An arginine on the target, a peptidase inhibitor family I36 protein from Actinomycetes, lies against a tryptophan of the starting antibody Fv and pairs with one of its glutamates. Elsewhere, the site offers acidic side chains, aromatic rings and exposed backbone.

Target sequence: MRNRRMALGLVTSAAAAVALSSAGTAQAAPTGAADANGPSGCNNNVCVYTAYTGSGYQVWAEFDHSSVQDGHLDVWGPGLSRRSSPNGYWPAGHDTQRWSGQGDGQVCAEGWSRYGGQWHSVGLPCVTI

Starting Fv: VH: EVQLVESGGGLVQPGGSLRLSCATSGFTFSDYWMSWVRQAPGKGLVWIGEVDPDGDIVNYTPSLKDQFTISRDNAKNTLYLQMNSLRAEDTAVYYCTRIPTGPNGGNIGYLDYWGQGTLVTVSS VL: DIQMTQSPSSLSASVGDRVTITCRASQDIRRKLNWYQQKPGKAPKLLIYYADSLQSGVPSRFSGSGSGTDFTFTISSLQPEDIATYYCQQYYRIRYTFGQGTKLEIK

Predicted starting complex, target first:
Amino acid sequence: MRNRRMALGLVTSAAAAVALSSAGTAQAAPTGAADANGPSGCNNNVCVYTAYTGSGYQVWAEFDHSSVQDGHLDVWGPGLSRRSSPNGYWPAGHDTQRWSGQGDGQVCAEGWSRYGGQWHSVGLPCVTI
Amino acid sequence: EVQLVESGGGLVQPGGSLRLSCATSGFTFSDYWMSWVRQAPGKGLVWIGEVDPDGDIVNYTPSLKDQFTISRDNAKNTLYLQMNSLRAEDTAVYYCTRIPTGPNGGNIGYLDYWGQGTLVTVSS
Amino acid sequence: DIQMTQSPSSLSASVGDRVTITCRASQDIRRKLNWYQQKPGKAPKLLIYYADSLQSGVPSRFSGSGSGTDFTFTISSLQPEDIATYYCQQYYRIRYTFGQGTKLEIK
Repeated sequence: MRNRRMALGLVTSAAAAVALSSAGTAQAAPTGAADANGPSGCNNNVCVYTAYTGSGYQVWAEFDHSSVQDGHLDVWGPGLSRRSSPNGYWPAGHDTQRWSGQGDGQVCAEGWSRYGGQWHSVGLPCVTI
Repeated sequence: EVQLVESGGGLVQPGGSLRLSCATSGFTFSDYWMSWVRQAPGKGLVWIGEVDPDGDIVNYTPSLKDQFTISRDNAKNTLYLQMNSLRAEDTAVYYCTRIPTGPNGGNIGYLDYWGQGTLVTVSS
Repeated sequence: DIQMTQSPSSLSASVGDRVTITCRASQDIRRKLNWYQQKPGKAPKLLIYYADSLQSGVPSRFSGSGSGTDFTFTISSLQPEDIATYYCQQYYRIRYTFGQGTKLEIK
């Protein structure tokens, strides 16, 4: 499962007895709609891509030209702590999910490949948002 | 069998609004990016936009983003296109399309299944 | 935005001929390019993705190649059922664009 959907740890907090009315379910407008391409860049076997949104940016990454048999991609940036893709087989050119952040600064990705029992960084592109 | 069935097309006056629906079946709708594409009579394909599996991320062709809104209802396995301020140049067949987003976590950017399309005619 | 230009706009060829259609991007799109077939009166069908990968169920006479800005689509031996309009489509970053299409007819 590429999105890390953890089993819910159920801590019932007796927070709100907000009476849920029978009002129809409002269709939530999509958040994070991209307005424009942001900067992108590649380093070694990893590329990072960004897009601007009305409230910030989106980021995603890929392995550039060589498939990784056992590995993952990390991204981070302003308003976005390090996020990791699922570990496993990654064909070249296949994108991670997209993550959202906000603020100005460097947005980076890092690709990891496991071989010989050890993890190896195979690229660390950064771009300025 | 993967099926995408568009509905809601028809005749509308200039300045009018229309909402298209795309009913889906034969796959886990909430796992996939979905997209709309249109084709004016005798013309080529124009990408309108896309929405991610959760409905959180939407991308549009820039000239259309103020006029069109893409949304989805995963409980109903349905993709929507809201079209506003319609003009004669919006006359087209509108296609619902699917983008693979399987276990590898990404949008691969190709449209592997297409509906039959629904015709929207904007005319006075 | 990225513009995709197909050549030729139309062509006629005989059964058994090798057919080549080209697609040029206005900027480097790496290998983020797909090819679609649209038969008259029908929705488009994906043939090739990521420049050269053949979609499942597509006959091996169809192929693609290229990277960067210049891409080629080939039918190695034209068949009667290949009458269609062919489109390239780029997906570099957040926006997709299609080429204007190439109409293929059989002589």

All structures and outcomes here come from computation, not experiment. Binder residues are marked HC (heavy chain) or LC (light chain) and numbered sequentially along each chain; unmarked residues, like that arginine, Arg98, are the target's. Each variant is built on the best design so far, the baseline, which changes only when bettered.

Problem: HC Gly55 grazes Pro30, and HC Gly106 grazes Asp95, Thr96 and Gln97. Are arginine in place of the first and valine in place of the second predicted to help or hurt?

Solution: They hurt greatly. No reliable pose emerges, so contacts cannot explain the loss.

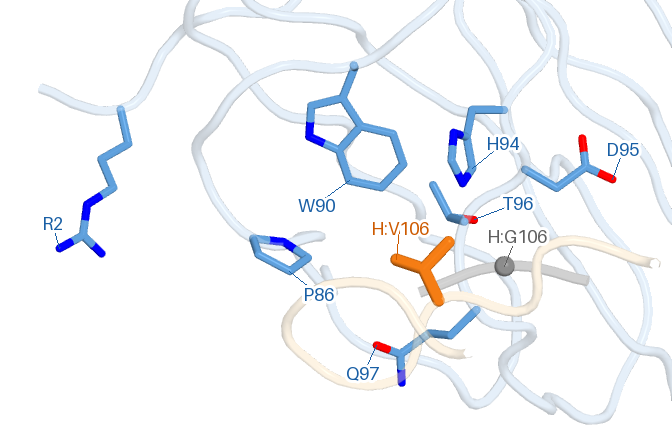
Valine in place of HC Gly106 near Asp95, Thr96 and Gln97, with the old residue gray, the new orange and target residues blue. Dashes in these pictures mark polar contacts in a single prediction; a bond that most other predictions lack is treated as absent in the text.

Problem: HC Gly105 brushes Arg2 and Gln97, while LC Arg93 lies against Asn37 and Tyr49 and hydrogen-bonds to Ser40 and the Gly38 backbone. With lysine and asparagine in their respective places, is stronger binding predicted?

Solution: No, it appears comparable. The lysine finds no steady partner and the asparagine keeps only Asn37. The pose shifts, and new contacts, including HC Pro103 against Trp90, may compensate.

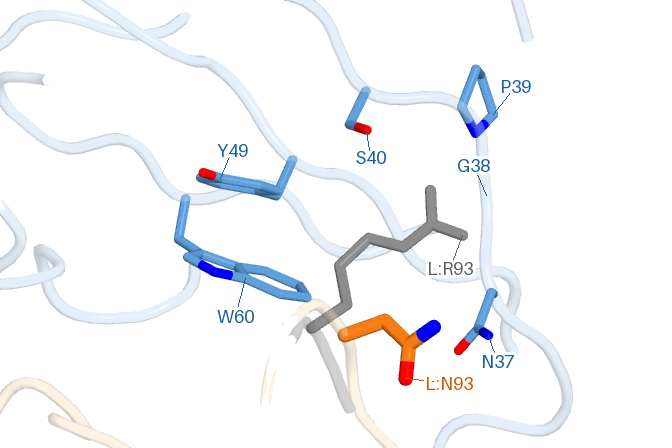
Asparagine in place of LC Arg93, with Asn37, Ser40 and Tyr49.

Problem: LC Tyr50 rests on Ala92 and Gly93. Is predicted binding lower or higher with lysine there and glutamine in place of HC Gly105, beside Arg2 and Gln97?

Solution: Much lower, with no dependable pose. Losing the ring's packing is a plausible cause, though neither substitution is isolated.

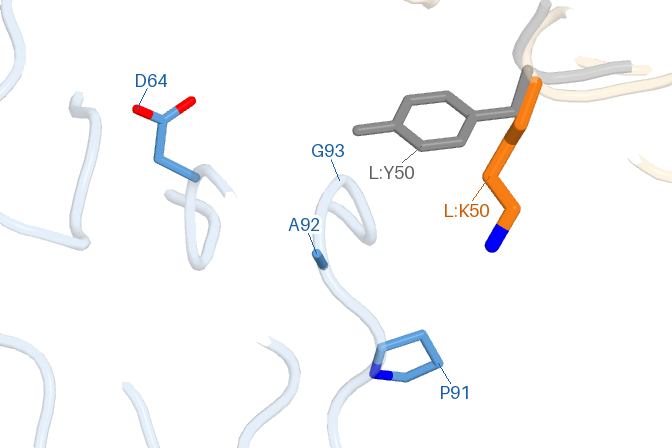
Lysine in place of LC Tyr50, with Ala92 and Gly93.

Problem: LC Ile94 nestles among Ala34, Ala36, Asn37, Ala51 and Trp60, its backbone bonding to Asn37. Is serine there, with valine in place of LC Tyr50 over Ala92 and Gly93, a predicted upgrade or downgrade?

Solution: A large downgrade, and the pose is uncertain. Both side chains shrink, probably giving up useful nonpolar contact.

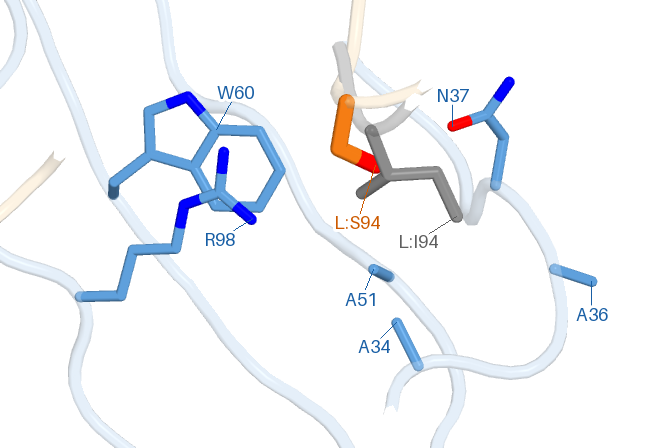
Serine in place of LC Ile94, laid onto the baseline pose, with Ala36, Asn37 and Trp60.

Problem: In CDR-H3, HC Asn104 skims Trp90 and Asp95, and HC Ile108 skims His94. How would you characterise predicted binding with glycine in place of the asparagine and leucine in place of the isoleucine?

Solution: Greatly improved, and this becomes the baseline. In a shifted pose, leucine packs against His94, glycine grazes Pro86 and Gln97, HC Pro103 meets Trp90, and the LC Arg93 backbone bonds to Arg98. Glycine's flexibility and leucine's different branching may together seat the loop against the rings.

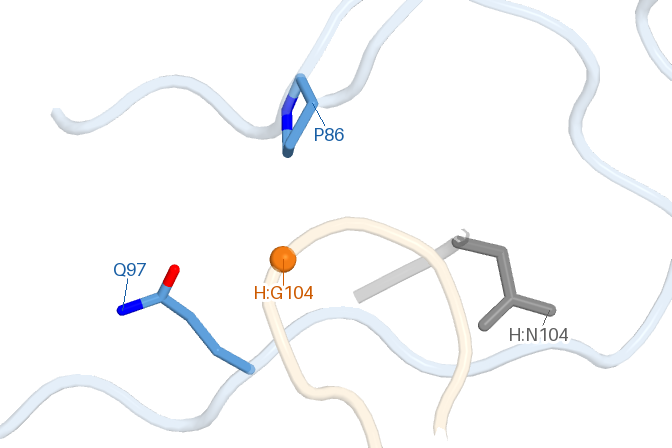
Glycine in place of HC Asn104 near Pro86 and Gln97, with the old binder laid onto the new pose.

Problem: LC Arg95 hydrogen-bonds to the Asp35 backbone. Is tyrosine in its place expected to help or hurt?

Solution: Neither. Tyrosine keeps that bond and leans on Asn37, suggesting the charge is dispensable. Elsewhere, LC Tyr50 gains a bond to the Asp64 backbone while LC Arg93 loses its bond to Arg98.

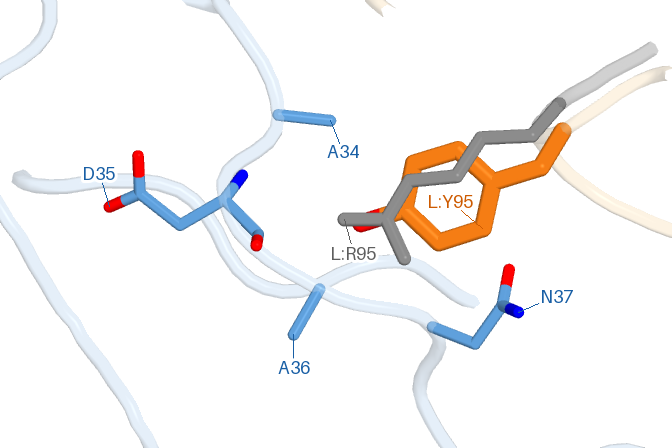
Tyrosine in place of LC Arg95, with Asp35 and Asn37.

Problem: LC Lys32 forms salt bridges with Glu62 and Asp95 and bonds to the Gly93 backbone; HC Asn107 brushes Asp95 and Thr96. With arginine and valine in their respective places, is stronger binding predicted?

Solution: No, it appears weaker. Arginine keeps the lysine's partners and valine grazes Asp95 and Arg98, so the contacts leave the decline unexplained.

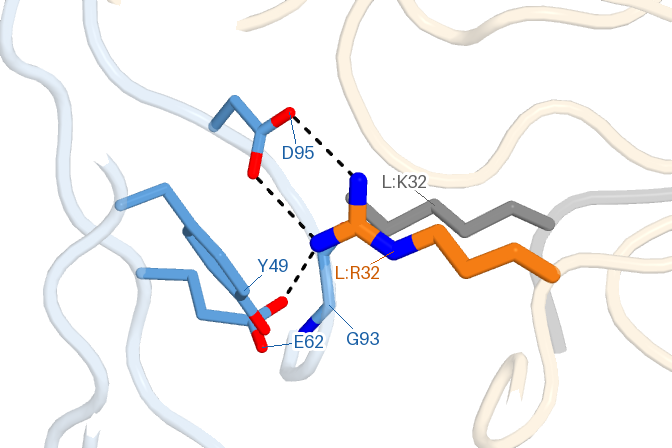
Arginine in place of LC Lys32, with Glu62, Gly93 and Asp95.

Problem: HC Gly55, in CDR-H2, now has no steady partner. Is predicted binding lower or higher with threonine in its place?

Solution: Higher, and threonine is carried forward. It only grazes Arg98, but the pose shifts and HC Ile57 settles against Pro30, Ala33 and Gln58, suggesting an indirect benefit.

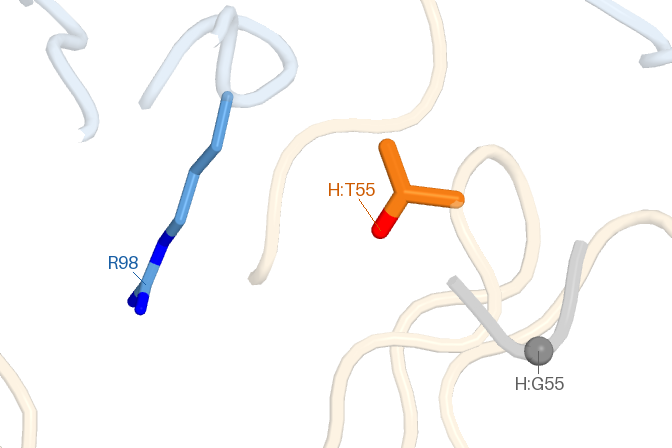
Threonine in place of HC Gly55 near Arg98, with the old binder laid onto the new pose.

Problem: HC Ile57 lies against Pro30, Ala33 and Gln58, while HC Asn107 skims Asp95, Thr96 and Arg98. Is tyrosine in place of the first, with arginine in place of the second, a predicted upgrade or downgrade?

Solution: An upgrade, and both join the baseline. Tyrosine hydrogen-bonds to Asp35 and packs against Thr53. This may outweigh placing a positive charge near Arg98 and losing light-chain contacts with Ser40 and Ala51, though the substitutions' shares are unknown.

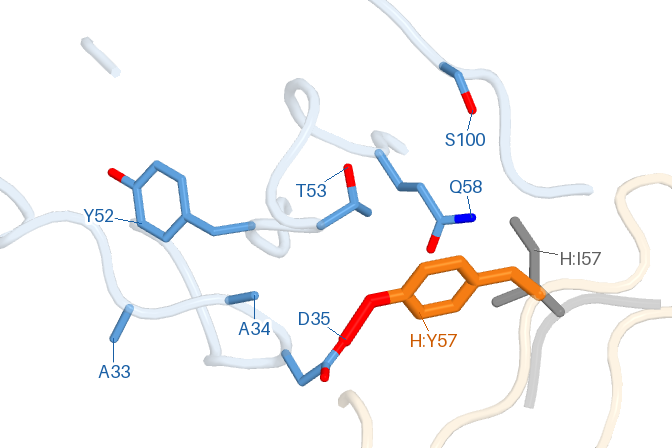
Tyrosine in place of HC Ile57, with Asp35, Thr53 and Gln58.

Problem: Take methionine in place of HC Tyr57, the partner of Asp35 and Thr53, and proline in place of HC Gly105, which brushes Gln97. How would you characterise predicted binding?

Solution: Impaired. In a shifted pose, methionine contacts Gly32, Ala33, Thr53 and Gln58, while proline has no steady partner. The missing Asp35 bond or a stiffer CDR-H3 could be responsible.

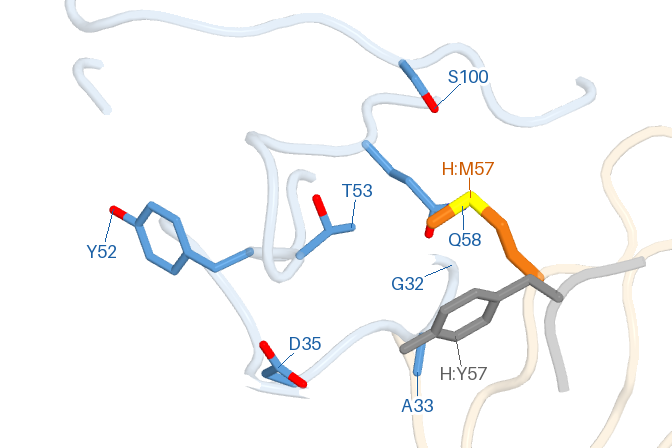
Methionine in place of HC Tyr57, with Ala33, Asp35 and Thr53.

Problem: HC Gly102 has no lasting contact, whereas LC Arg93 engages Asn37, Gly38, Tyr49 and Arg98. Are leucine and asparagine in their respective places predicted to help or hurt?

Solution: They hurt greatly. Leucine reaches Trp90 and His94, and asparagine meets Asn37 and Trp60, but the pose moves: HC Tyr57 loses Asp35 and Thr53, and LC Lys32 loses Gly93. Since an earlier variant tolerates this asparagine, the leucine or the changed baseline may matter.

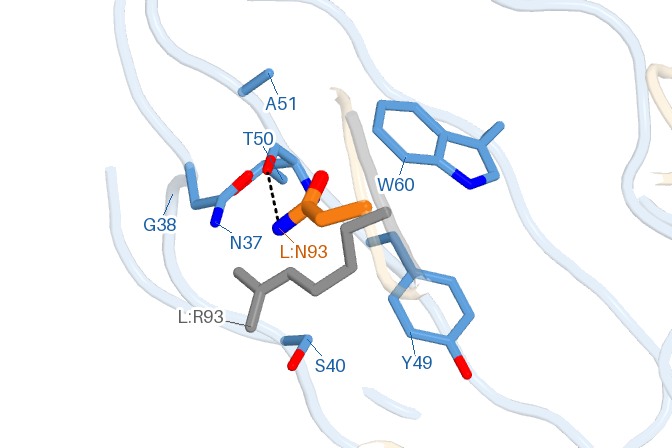
Asparagine in place of LC Arg93, with Asn37, Tyr49 and Trp60.

Problem: LC Tyr92 rests against Tyr49. With aspartate in its place, is stronger binding predicted?

Solution: No, it appears weaker. Aspartate scarcely reaches Asn37 and Tyr49, and the shifted pose loses the HC Tyr57 contacts and the LC Lys32 bond to Gly93. Packing between the rings probably steadies the wider interface.

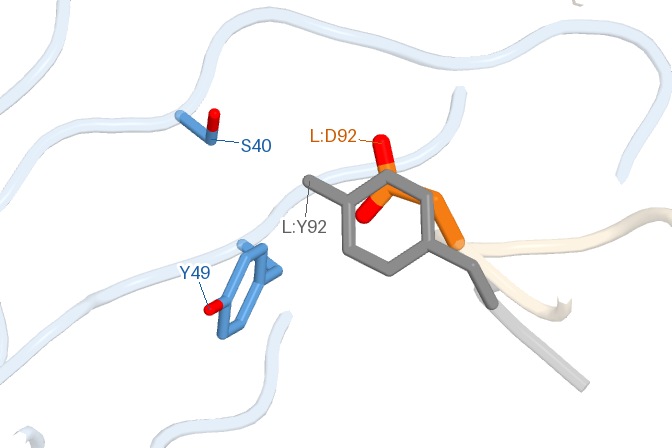
Aspartate in place of LC Tyr92, with Ser40 and Tyr49.

Problem: HC Gly104 grazes Pro86 and Gln97, and HC Arg107 sits near Arg98. Is predicted binding lower or higher with asparagine and proline in their respective places?

Solution: Much lower. Asparagine packs against Trp90 and Thr96 and bonds backbone to backbone with Gln97, while proline skims Asp95 and Arg98. Yet the pose shifts and HC Tyr57 loses Asp35, perhaps because the pair reshapes CDR-H3.

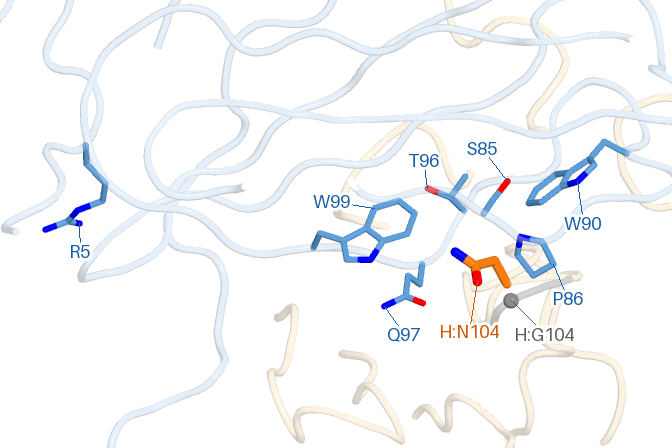
Asparagine in place of HC Gly104, with Trp90, Thr96 and Gln97.

Problem: HC Gly26, in CDR-H1, makes no steady contact. Is lysine in its place a predicted upgrade or downgrade?

Solution: Neither; a sideways move. LC Arg93 regains Ser40, but the lysine finds no partner, probably lying too far away.

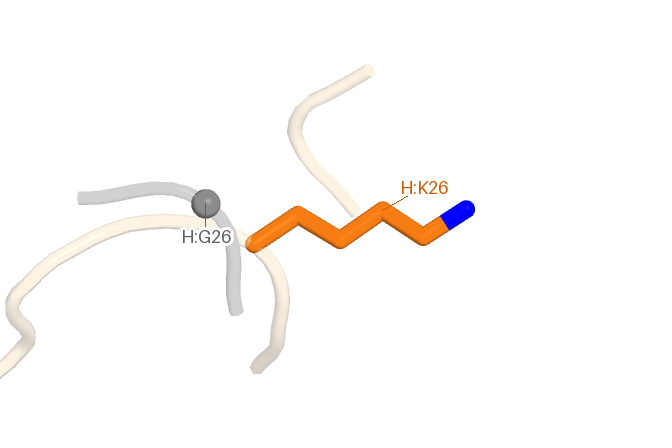
Lysine in place of HC Gly26, with no target residue near enough to draw.

Problem: LC Lys32 engages Glu62, Asp95 and the Gly93 backbone. How would you characterise predicted binding with glutamate in its place?

Solution: Severely impaired. Those contacts vanish and glutamate faces Glu62, so repulsion probably replaces attraction. The bonds from HC Tyr57 to Asp35 and LC Ile94 to Asn37 also go, although LC Arg30 picks up Glu62.

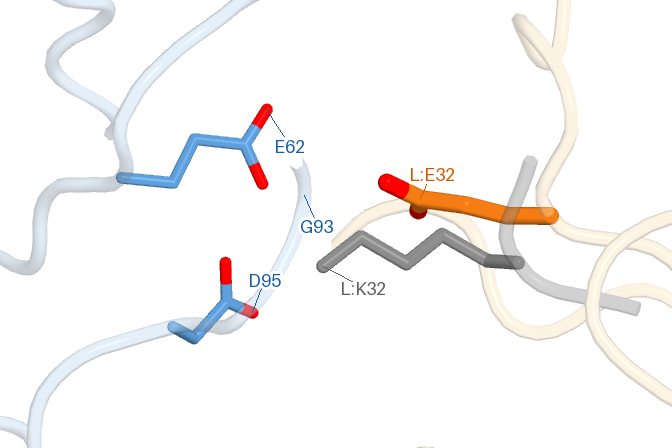
Glutamate in place of LC Lys32, with Glu62, Gly93 and Asp95.

Problem: HC Gly102 lacks a steady partner, and HC Gly104 brushes Pro86 and Gln97. Are proline and tryptophan in their respective places expected to help or hurt?

Solution: Neither. Proline makes no lasting contact, while tryptophan packs against Pro86, Trp90 and Thr96 and bonds to the Asp95 backbone. The cost of replacing flexible glycines may offset those gains.

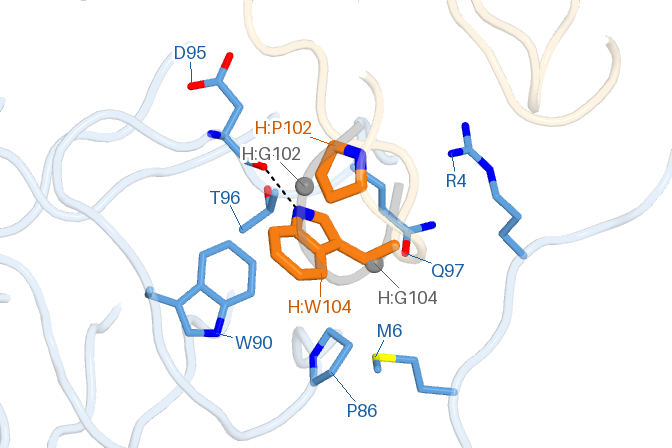
Tryptophan in place of HC Gly104 and proline in place of HC Gly102, with Pro86, Trp90 and Thr96.

The best design carries HC Thr55, HC Tyr57, HC Gly104, HC Arg107 and HC Leu108 with an unchanged light chain, and is predicted to bind far better than the start.

Final Fv: VH: EVQLVESGGGLVQPGGSLRLSCATSGFTFSDYWMSWVRQAPGKGLVWIGEVDPDTDYVNYTPSLKDQFTISRDNAKNTLYLQMNSLRAEDTAVYYCTRIPTGPGGGRLGYLDYWGQGTLVTVSS VL: DIQMTQSPSSLSASVGDRVTITCRASQDIRRKLNWYQQKPGKAPKLLIYYADSLQSGVPSRFSGSGSGTDFTFTISSLQPEDIATYYCQQYYRIRYTFGQGTKLEIK

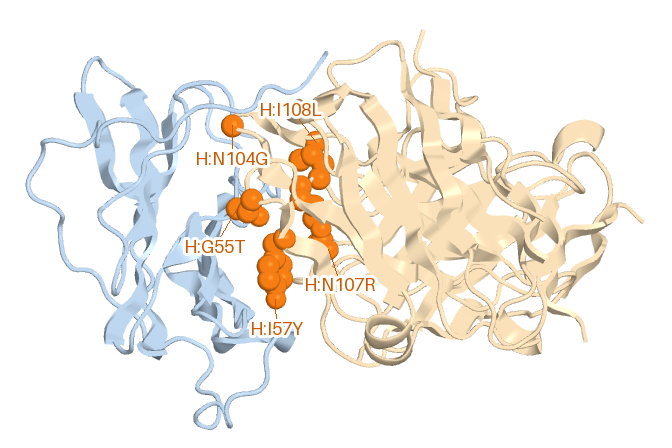
The whole final complex, with the target pale blue, the binder pale orange and side chains that differ from the start as orange spheres.

The predictions favor positive charge facing the target's acidic patch, above all LC Lys32 between Glu62 and Asp95, with LC Arg30 beside Asp64. They favor an aromatic ring at LC Tyr92 and, on evidence from paired substitutions, bulky packing at LC Tyr50 and LC Ile94.

In the heavy chain, they favor HC Thr55 near a ring that can hydrogen-bond to Asp35, as HC Tyr57 does. The preferred pose keeps HC Trp33 against Arg98, HC Pro103 against Trp90 and nonpolar HC Leu108 against His94. They disfavor acids in place of LC Lys32 or LC Tyr92, and combinations that add CDR-H3 contacts while pulling HC Tyr57 from Asp35.